Target, an OmpA family protein from Cronobacter: MIDRDRNVPFFSSKAPVSLFSSGSARLRPHASAALQPLLLLVNQHPGRRFLIIGHSDNTGSPEVNRQLSVSRAIAVREWLVKTTRRSATQFEVYGSGASDPVASNDSEMGRELNRRVEAIALPVDAMKIRKFDNE

Starting minibinder: SEFSDEELKEGFKKLIKKRPKLARIVIKFMLKSKEYREALKRSGVLELAKENYSKEELEELRKVYEKHVKIDEEQ

Structure prediction before any mutation:
């Protein structure tokens, strides 16, 4: 096995919330293009588990934002499971609502950056699941 | 683990500084798996978390830890 992740414990990628229909967790018909960075991350790390996190900006109520961000993370996980044929157990979901901004919520540009779904590839499990392909 | 304990600790140290809520979420998720839980303990990341999170935030992590230790014992 040649693993060249250089002992980096975390990898992440993100997709913008614009991949959803407005105010919903329903993926638009063309969402696959916006999801390619997440798909690439998942395909590049076959032995890792992933955390899929929905994020919102600070507009609206905190509980609505949290619930919507959870639903959006679920939709992305379901798309990834279907597209990659990996077990759903390799993906956990979380909705952060507005609690973890990456940019200022005081400008529309910052709010747009905060409206995202993020995927985190976790450190490689010491008991790698796929060590052999013939069982 | 295929990472050294120091590499894992340094990675979390950077993540906690830059994205403390994300780091806590990642720790919470990793606590659900026996191998990750032991790696977090062995590397000193759990001690790092005690230094960086509030009592309420740490209580949430403790509950996840205890729940999943019990689940592992039942399997």
């Amino acid at each position: 096995m040649i693993d060249r992740d250089r002992n980096v414990p975390f990898f992440s990628s993100k997709a913008p919330v614009s991949l959803f229909s407005s105010g919903s967790a329903r993926l638009r018909p063309h969402a696959s293009a916006a999801l390619q960075p997440l798909l690439l991350l998942v395909n590049q790390h076959p032995g890792r588990r992933f955390l899929i996190i929905g994020h919102s900006d600070n507009t609206g109520s905190p509980e609505v934002n949290r619930q919507l961000s959870v639903s959006r993370a679920i939709a992305v996980r379901e798309w990834l499971v279907k597209t990659t044929r990996r077990s759903a157990t390799q993906f956990e979901v979380y909705g952060s609502g507005a609690s973890d901004p990456v940019a200022s919520n005081d400008s529309e540009m910052g709010r747009e950056l905060n409206r995202r779904v993020e995927a985190i590839a976790l450190p490689v499990d010491a008991m790698k699941i796929r060590k052999f392909d013939n069982e | 683990s295929e990472f050294s304990d120091e590499e894992l600790k340094e990675g979390f140290k950077k993540l906690i500084k830059k994205r403390p809520k994300l780091a806590r979420i990642v720790i919470k998720f990793m606590l659900k798996s026996k191998e990750y839980r032991e790696a977090l303990k062995r590397s000193g990341v759990l001690e790092l978390a005690k230094e960086n999170y509030s009592k309420e935030e740490l209580e949430e992590l403790r509950k996840v830890y205890e729940k999943h230790v019990k689940i592992d014992e039942e399997q």

All structures and outcomes here were predicted by modelling, and none was checked by experiment.

## Step 1

With p.Gly11Phe, the modelled interface was essentially unchanged. Gly11, in the binder's first helix, had only grazed the target, whereas phenylalanine reached target Val8, Ile120 and Pro123. However, the binder shifted and its Phe3 lost contacts, perhaps cancelling the gain. The starting design remained the parent.

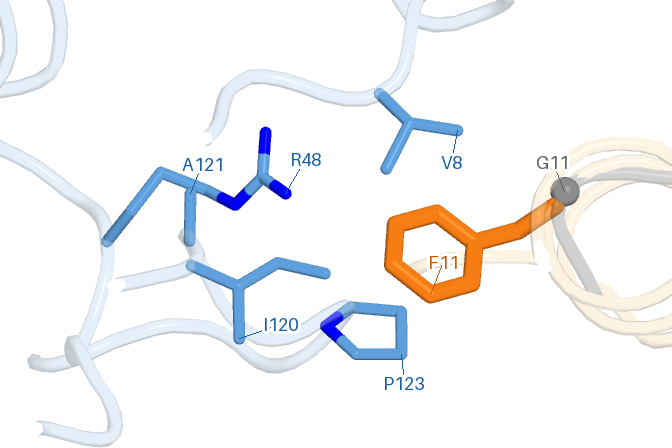
p.Gly11Phe near target Val8, Ile120 and Pro123, with the old binder overlaid on the new pose (old side chain gray, new orange, target blue). In every panel, a dashed line is a polar contact in that particular model; the text goes by what most predictions agree on, which may be fewer bonds.

## Step 2

The mutation p.Glu7Arg left the modelled interface about level. Glutamate had skimmed target Asn7 and Pro9; arginine rested against Asn7 but found no charged partner. The binder moved, its Phe3 again lost contacts, and the mutation was dropped.

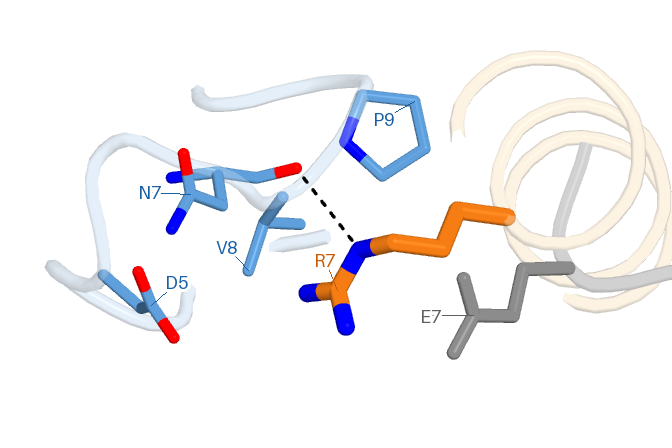
p.Glu7Arg beside target Asn7, Val8 and Pro9.

## Step 3

Under p.Leu22Arg, the modelled interface deteriorated. Leu22, in the binder's second helix, had leaned on target Ile120. Arginine kept that contact, reached target Phe10 and paired with target Glu118, but binder Arg19 lost its own salt bridge to Glu118. The two arginines probably competed, and leucine stayed.

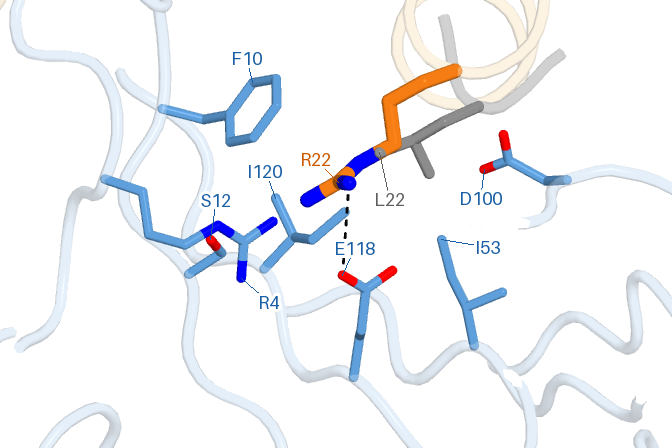
p.Leu22Arg with target Phe10, Glu118 and Ile120.

## Step 4

The modelled interface deteriorated with p.Arg19Met + p.Ser33Thr, which was discarded. Binder loop residue Arg19 had formed salt bridges with target Asp100 and Glu118, which uncharged methionine merely brushed. Threonine lost serine's faint contact with target Arg49. The missing bridges were the likelier cause, though neither mutation was tested alone.

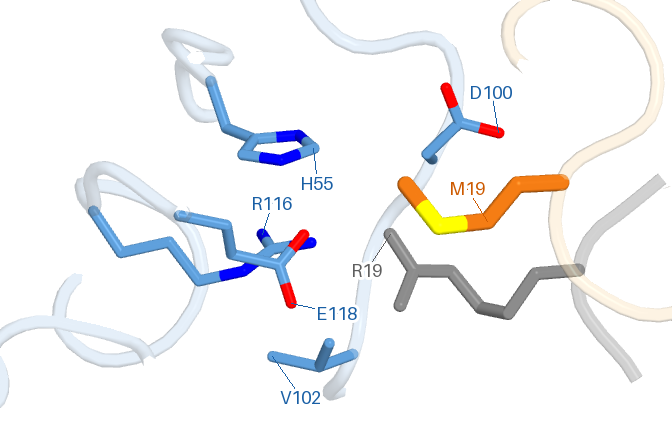
p.Arg19Met near target Asp100, Val102 and Glu118.

## Step 5

With p.Gly11Asn + p.Ile25Val + p.Tyr36His, the modelled interface improved, giving a new parent. Asparagine settled against target Pro9 and Phe10, which glycine had hardly reached. Valine kept isoleucine's contact with target Tyr94 and added Leu51. Histidine, in the third helix, retained tyrosine's hydrogen bond to the target Pro123 backbone but lost its packing. No single mutation could be credited.

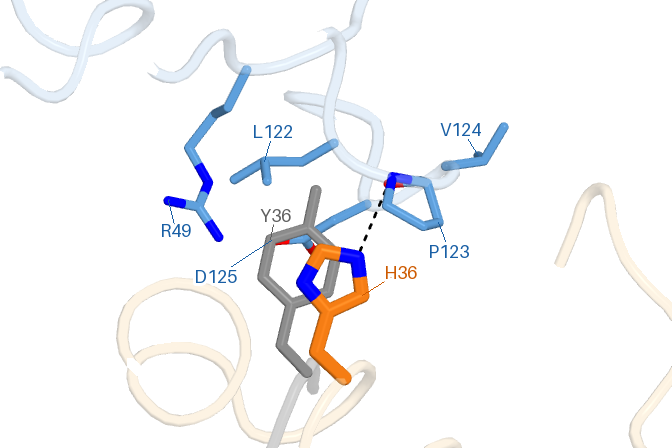
p.Tyr36His beside target Leu122, Pro123 and Val124.

## Step 6

The modelled interface improved with p.Ser33Phe, which joined the parent. Where the binder's loop serine had scarcely met target Arg49, phenylalanine lay against both Arg49 and Glu92. Long charged side chains have nonpolar stems, which plausibly suited a broad ring. Binder Asn11 also gained a hydrogen bond to the target backbone, while binder His36 lost one.

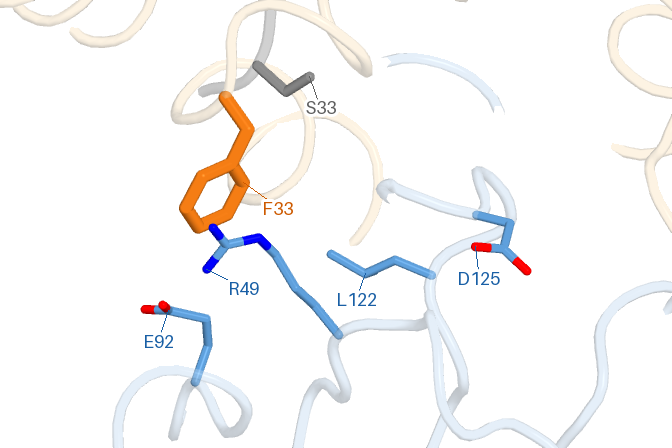
p.Ser33Phe with target Arg49 and Glu92.

## Step 7

After p.Leu15Asp + p.Arg19Lys, the modelled interface deteriorated sharply, and both were rejected. Binder Leu15 had covered target Val8, Pro9 and Phe10; in the shifted complex, aspartate met only Ile2. Lysine kept the bridge to target Asp100 but not Glu118. Either a charge facing a hydrophobic patch or the missing bridge could have been costly.

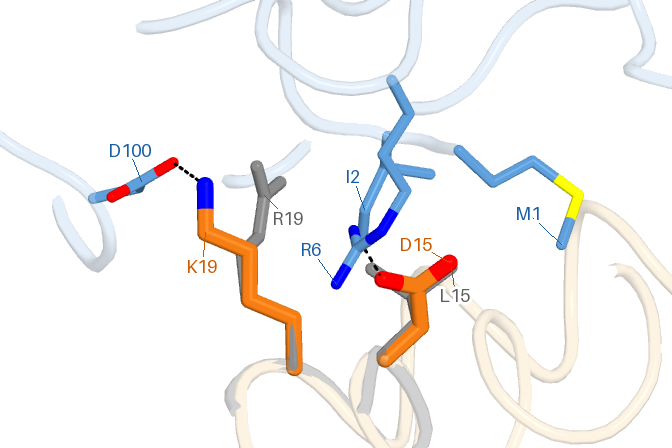
p.Leu15Asp + p.Arg19Lys near target Ile2 and Asp100, with the old binder overlaid on the new pose.

## Step 8

On its own, p.Arg19Asn made the modelled interface deteriorate greatly. One hydrogen bond to target Asp100 replaced both salt bridges and the contact with target Val102. Arginine was retained: its reach and broad, charged tip apparently mattered, despite the like charge of target Arg116 nearby.

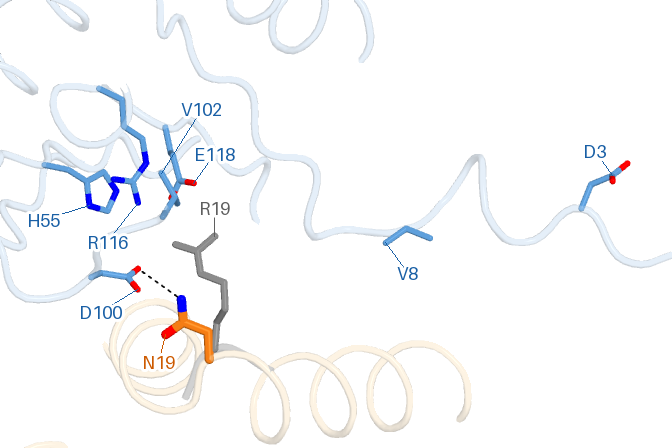
p.Arg19Asn among target Asp100, Val102, Arg116 and Glu118.

## Step 9

The pair p.Phe33Met + p.His36Tyr brought a large deterioration in the modelled interface and was dropped. Methionine kept the ring's contact with target Arg49 but lost Glu92. Tyrosine traded histidine's contacts with target Leu122 and Val124 for Pro123 and Ala126, hydrogen-bonding to the Pro123 backbone. The binder also moved, leaving each mutation's share uncertain.

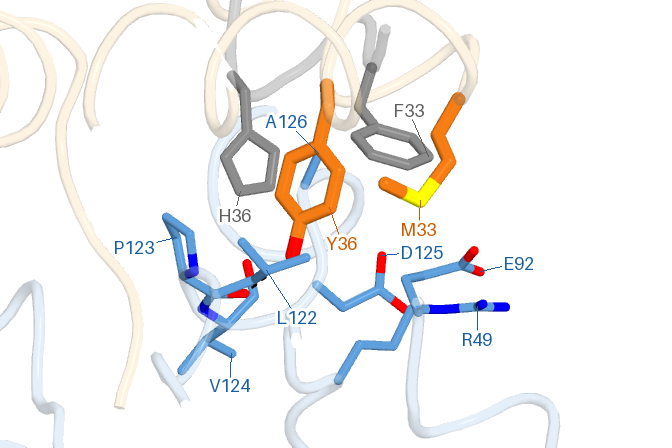
p.Phe33Met + p.His36Tyr with target Arg49, Glu92 and Leu122 through Ala126.

## Step 10

The modelled interface deteriorated severely under p.Phe29Asp. The binder's ring had spanned Leu51, Glu92 and Tyr94 on the target's strands. Aspartate formed a salt bridge with target Arg49, but gave up that coverage and sat near the equally negative Glu92. One ion pair seemed poor compensation, and phenylalanine stayed.

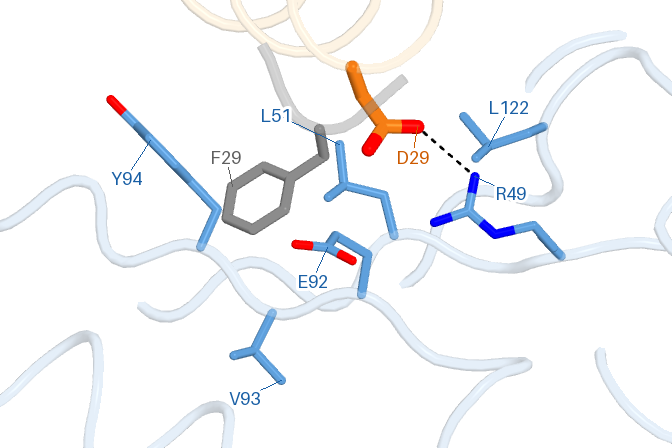
p.Phe29Asp near target Arg49, Leu51, Glu92 and Tyr94.

## Step 11

With p.Glu2Met + p.Phe12Gly + p.Leu15Ile, the modelled interface deteriorated markedly. Methionine lost glutamate's salt bridge to target Arg48 and its hydrogen bond to the target Asp125 backbone. Glycine abandoned target Phe10, and isoleucine kept target Val8 but not Pro9 or Phe10. Any of these losses might have contributed; the parent stood.

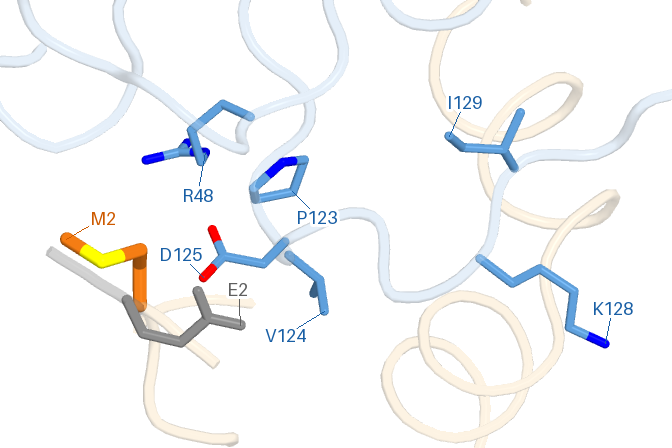
p.Glu2Met beside target Arg48 and Asp125.

## Step 12

Tested alone, p.Phe12Met caused the modelled interface to deteriorate and was not kept. Both side chains touched target Phe10, so the contacts did not explain the difference. A rigid ring may have fitted better than a flexible chain.

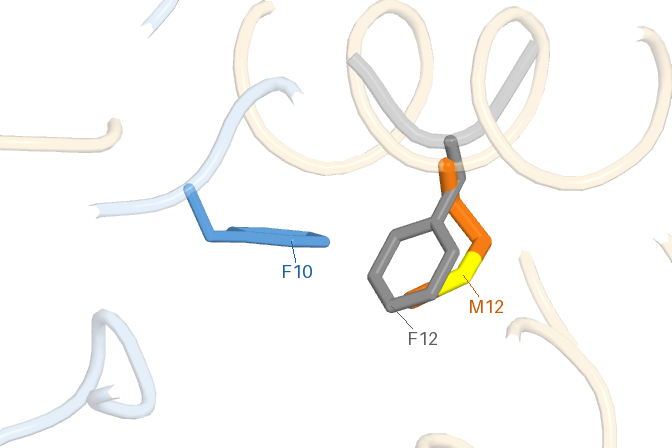
p.Phe12Met against target Phe10.

## Step 13

When p.Leu22Arg was tried on the current parent, the modelled interface deteriorated steeply. Arginine kept target Ile120, added Ile53 and bridged to Asp100 and Glu118, but binder Leu8 and Asn11 lost target Phe10. As in step 3, a second arginine seeking the same acidic patch may have disturbed the fit. Leucine remained.

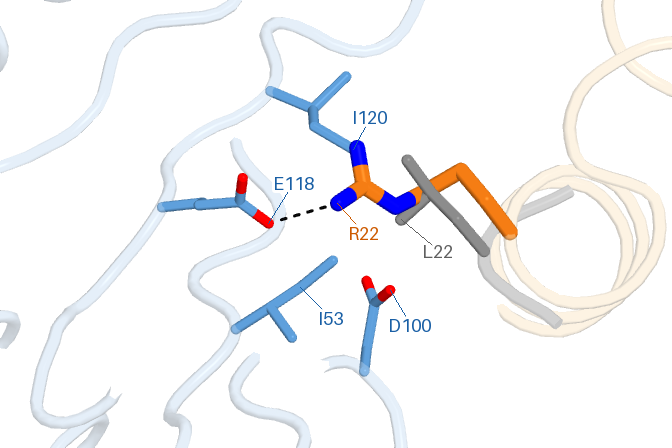
p.Leu22Arg with target Ile53, Asp100, Glu118 and Ile120.

## Step 14

A large deterioration of the modelled interface followed p.Arg19Phe + p.Glu35Leu, so neither was kept. Phenylalanine made no lasting target contact, forfeiting arginine's bridges. Leucine exchanged glutamate's contacts with target Val124 and Ile129 for Ala126. Step 8 suggested that losing arginine could have been enough.

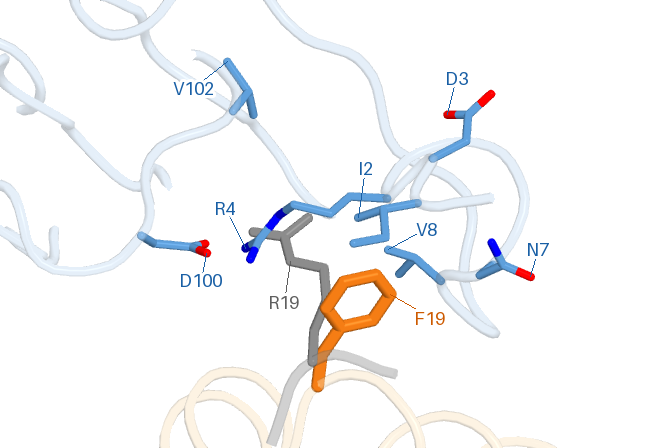
p.Arg19Phe near target Asp100 and Val102.

## Step 15

With p.Asn11Gly + p.Lys21Tyr, the modelled interface improved, and this design became the parent. Lysine had only brushed target Ser99 and Asp100; tyrosine lay against both, plus Ser96 and Tyr94, and hydrogen-bonded to Tyr94. Glycine surrendered asparagine's hydrogen bond to target Pro9, while binder Phe3 and Phe12 gained contact with that proline. Tyrosine's ring and hydroxyl plausibly suited this polar edge, but its effect was not isolated.

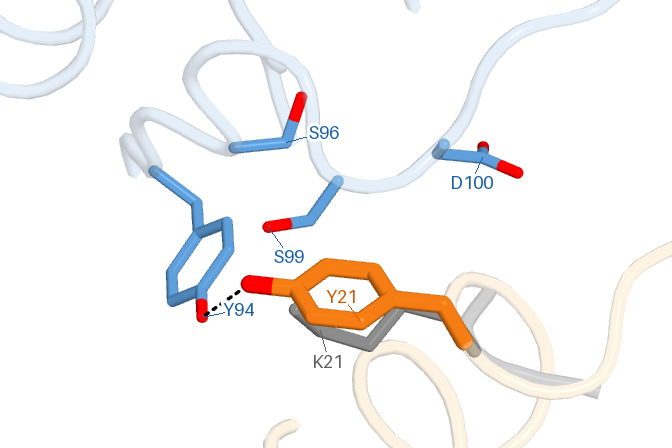
p.Lys21Tyr with target Tyr94, Ser96, Ser99 and Asp100.

## Step 16

The modelled interface deteriorated with p.Glu2Leu + p.Lys32Tyr, and the parent was retained. Leucine lay along target Pro123 through Asp125 but lost glutamate's hydrogen bond to the Asp125 backbone. Tyrosine gave up lysine's salt bridge to target Glu92 without finding a steady partner. Either polar loss might have mattered.

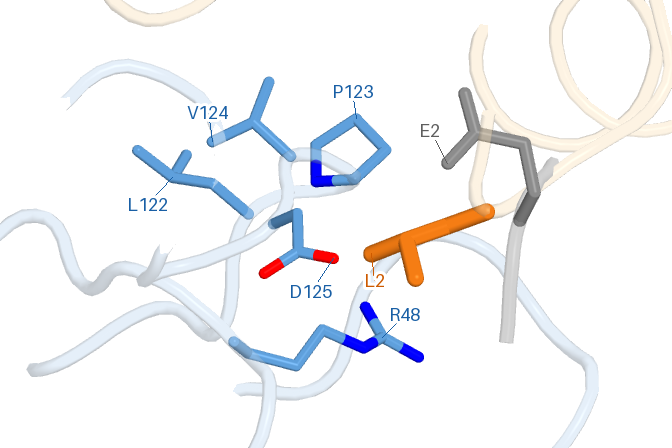
p.Glu2Leu near target Pro123, Val124 and Asp125, with the old binder overlaid on the new pose.

## Step 17

Under p.Phe12Thr + p.Ala39Asp, the modelled interface deteriorated heavily, and both were discarded. Phenylalanine had rested on target Pro9, whereas the smaller threonine only grazed Phe10. Aspartate lost alanine's light contact with target Val124. The result fitted a preference for phenylalanine at binder position 12, although aspartate could also have contributed.

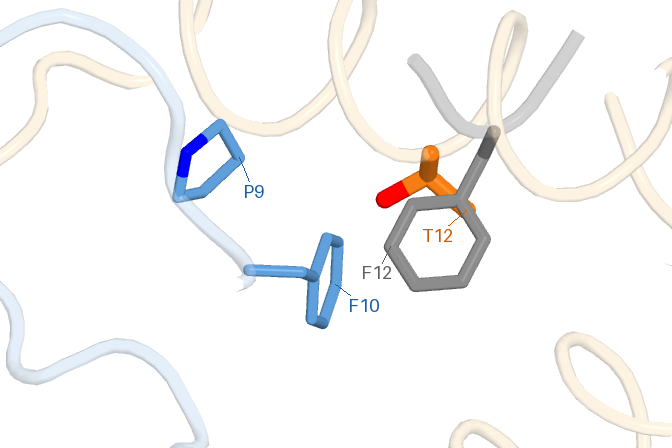
p.Phe12Thr beside target Pro9 and Phe10.

## The resulting design

The best design came from step 15 and carried p.Lys21Tyr + p.Ile25Val + p.Ser33Phe + p.Tyr36His. Its modelled interface was confidently predicted and greatly improved over the start.

Final sequence: SEFSDEELKEGFKKLIKKRPYLARVVIKFMLKFKEHREALKRSGVLELAKENYSKEELEELRKVYEKHVKIDEEQ

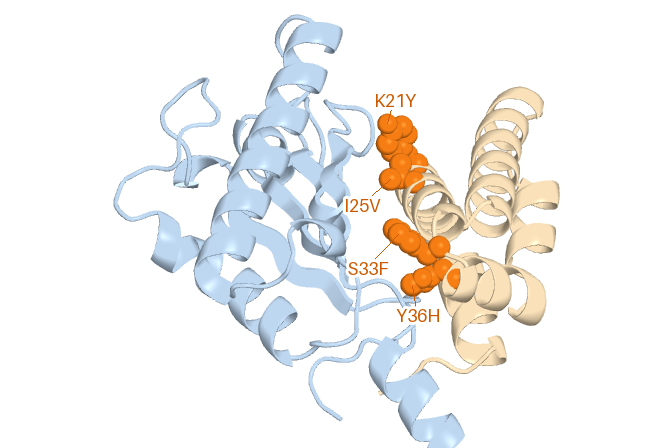
The final complex, with the target pale blue, the binder pale orange and side chains differing from the start as orange spheres.

## What the predictions favored

The predictions favored hydrophobic coverage: binder Phe3, Leu8, Phe12, Leu15, Val26 and Met30 around target Pro9, Phe10 and Pro123, and binder Leu22 on target Ile120. They also favored rings at binder position 29, over target Leu51, Glu92 and Tyr94, and position 33, against target Arg49 and Glu92. Binder Tyr21, Val25 and His36 were supported only in combinations, while position 11 tolerated varied side chains.

The clearest polar preference was binder Arg19, bridging target Asp100 and Glu118. Binder Glu2 and Lys32 also appeared worth keeping, on less direct evidence.

The predictions disfavored replacing binder Arg19, adding arginine at position 22, removing the ring at 12, and putting aspartate at 29 or possibly 15. New salt bridges did not pay when they came at the expense of existing bridges or packing.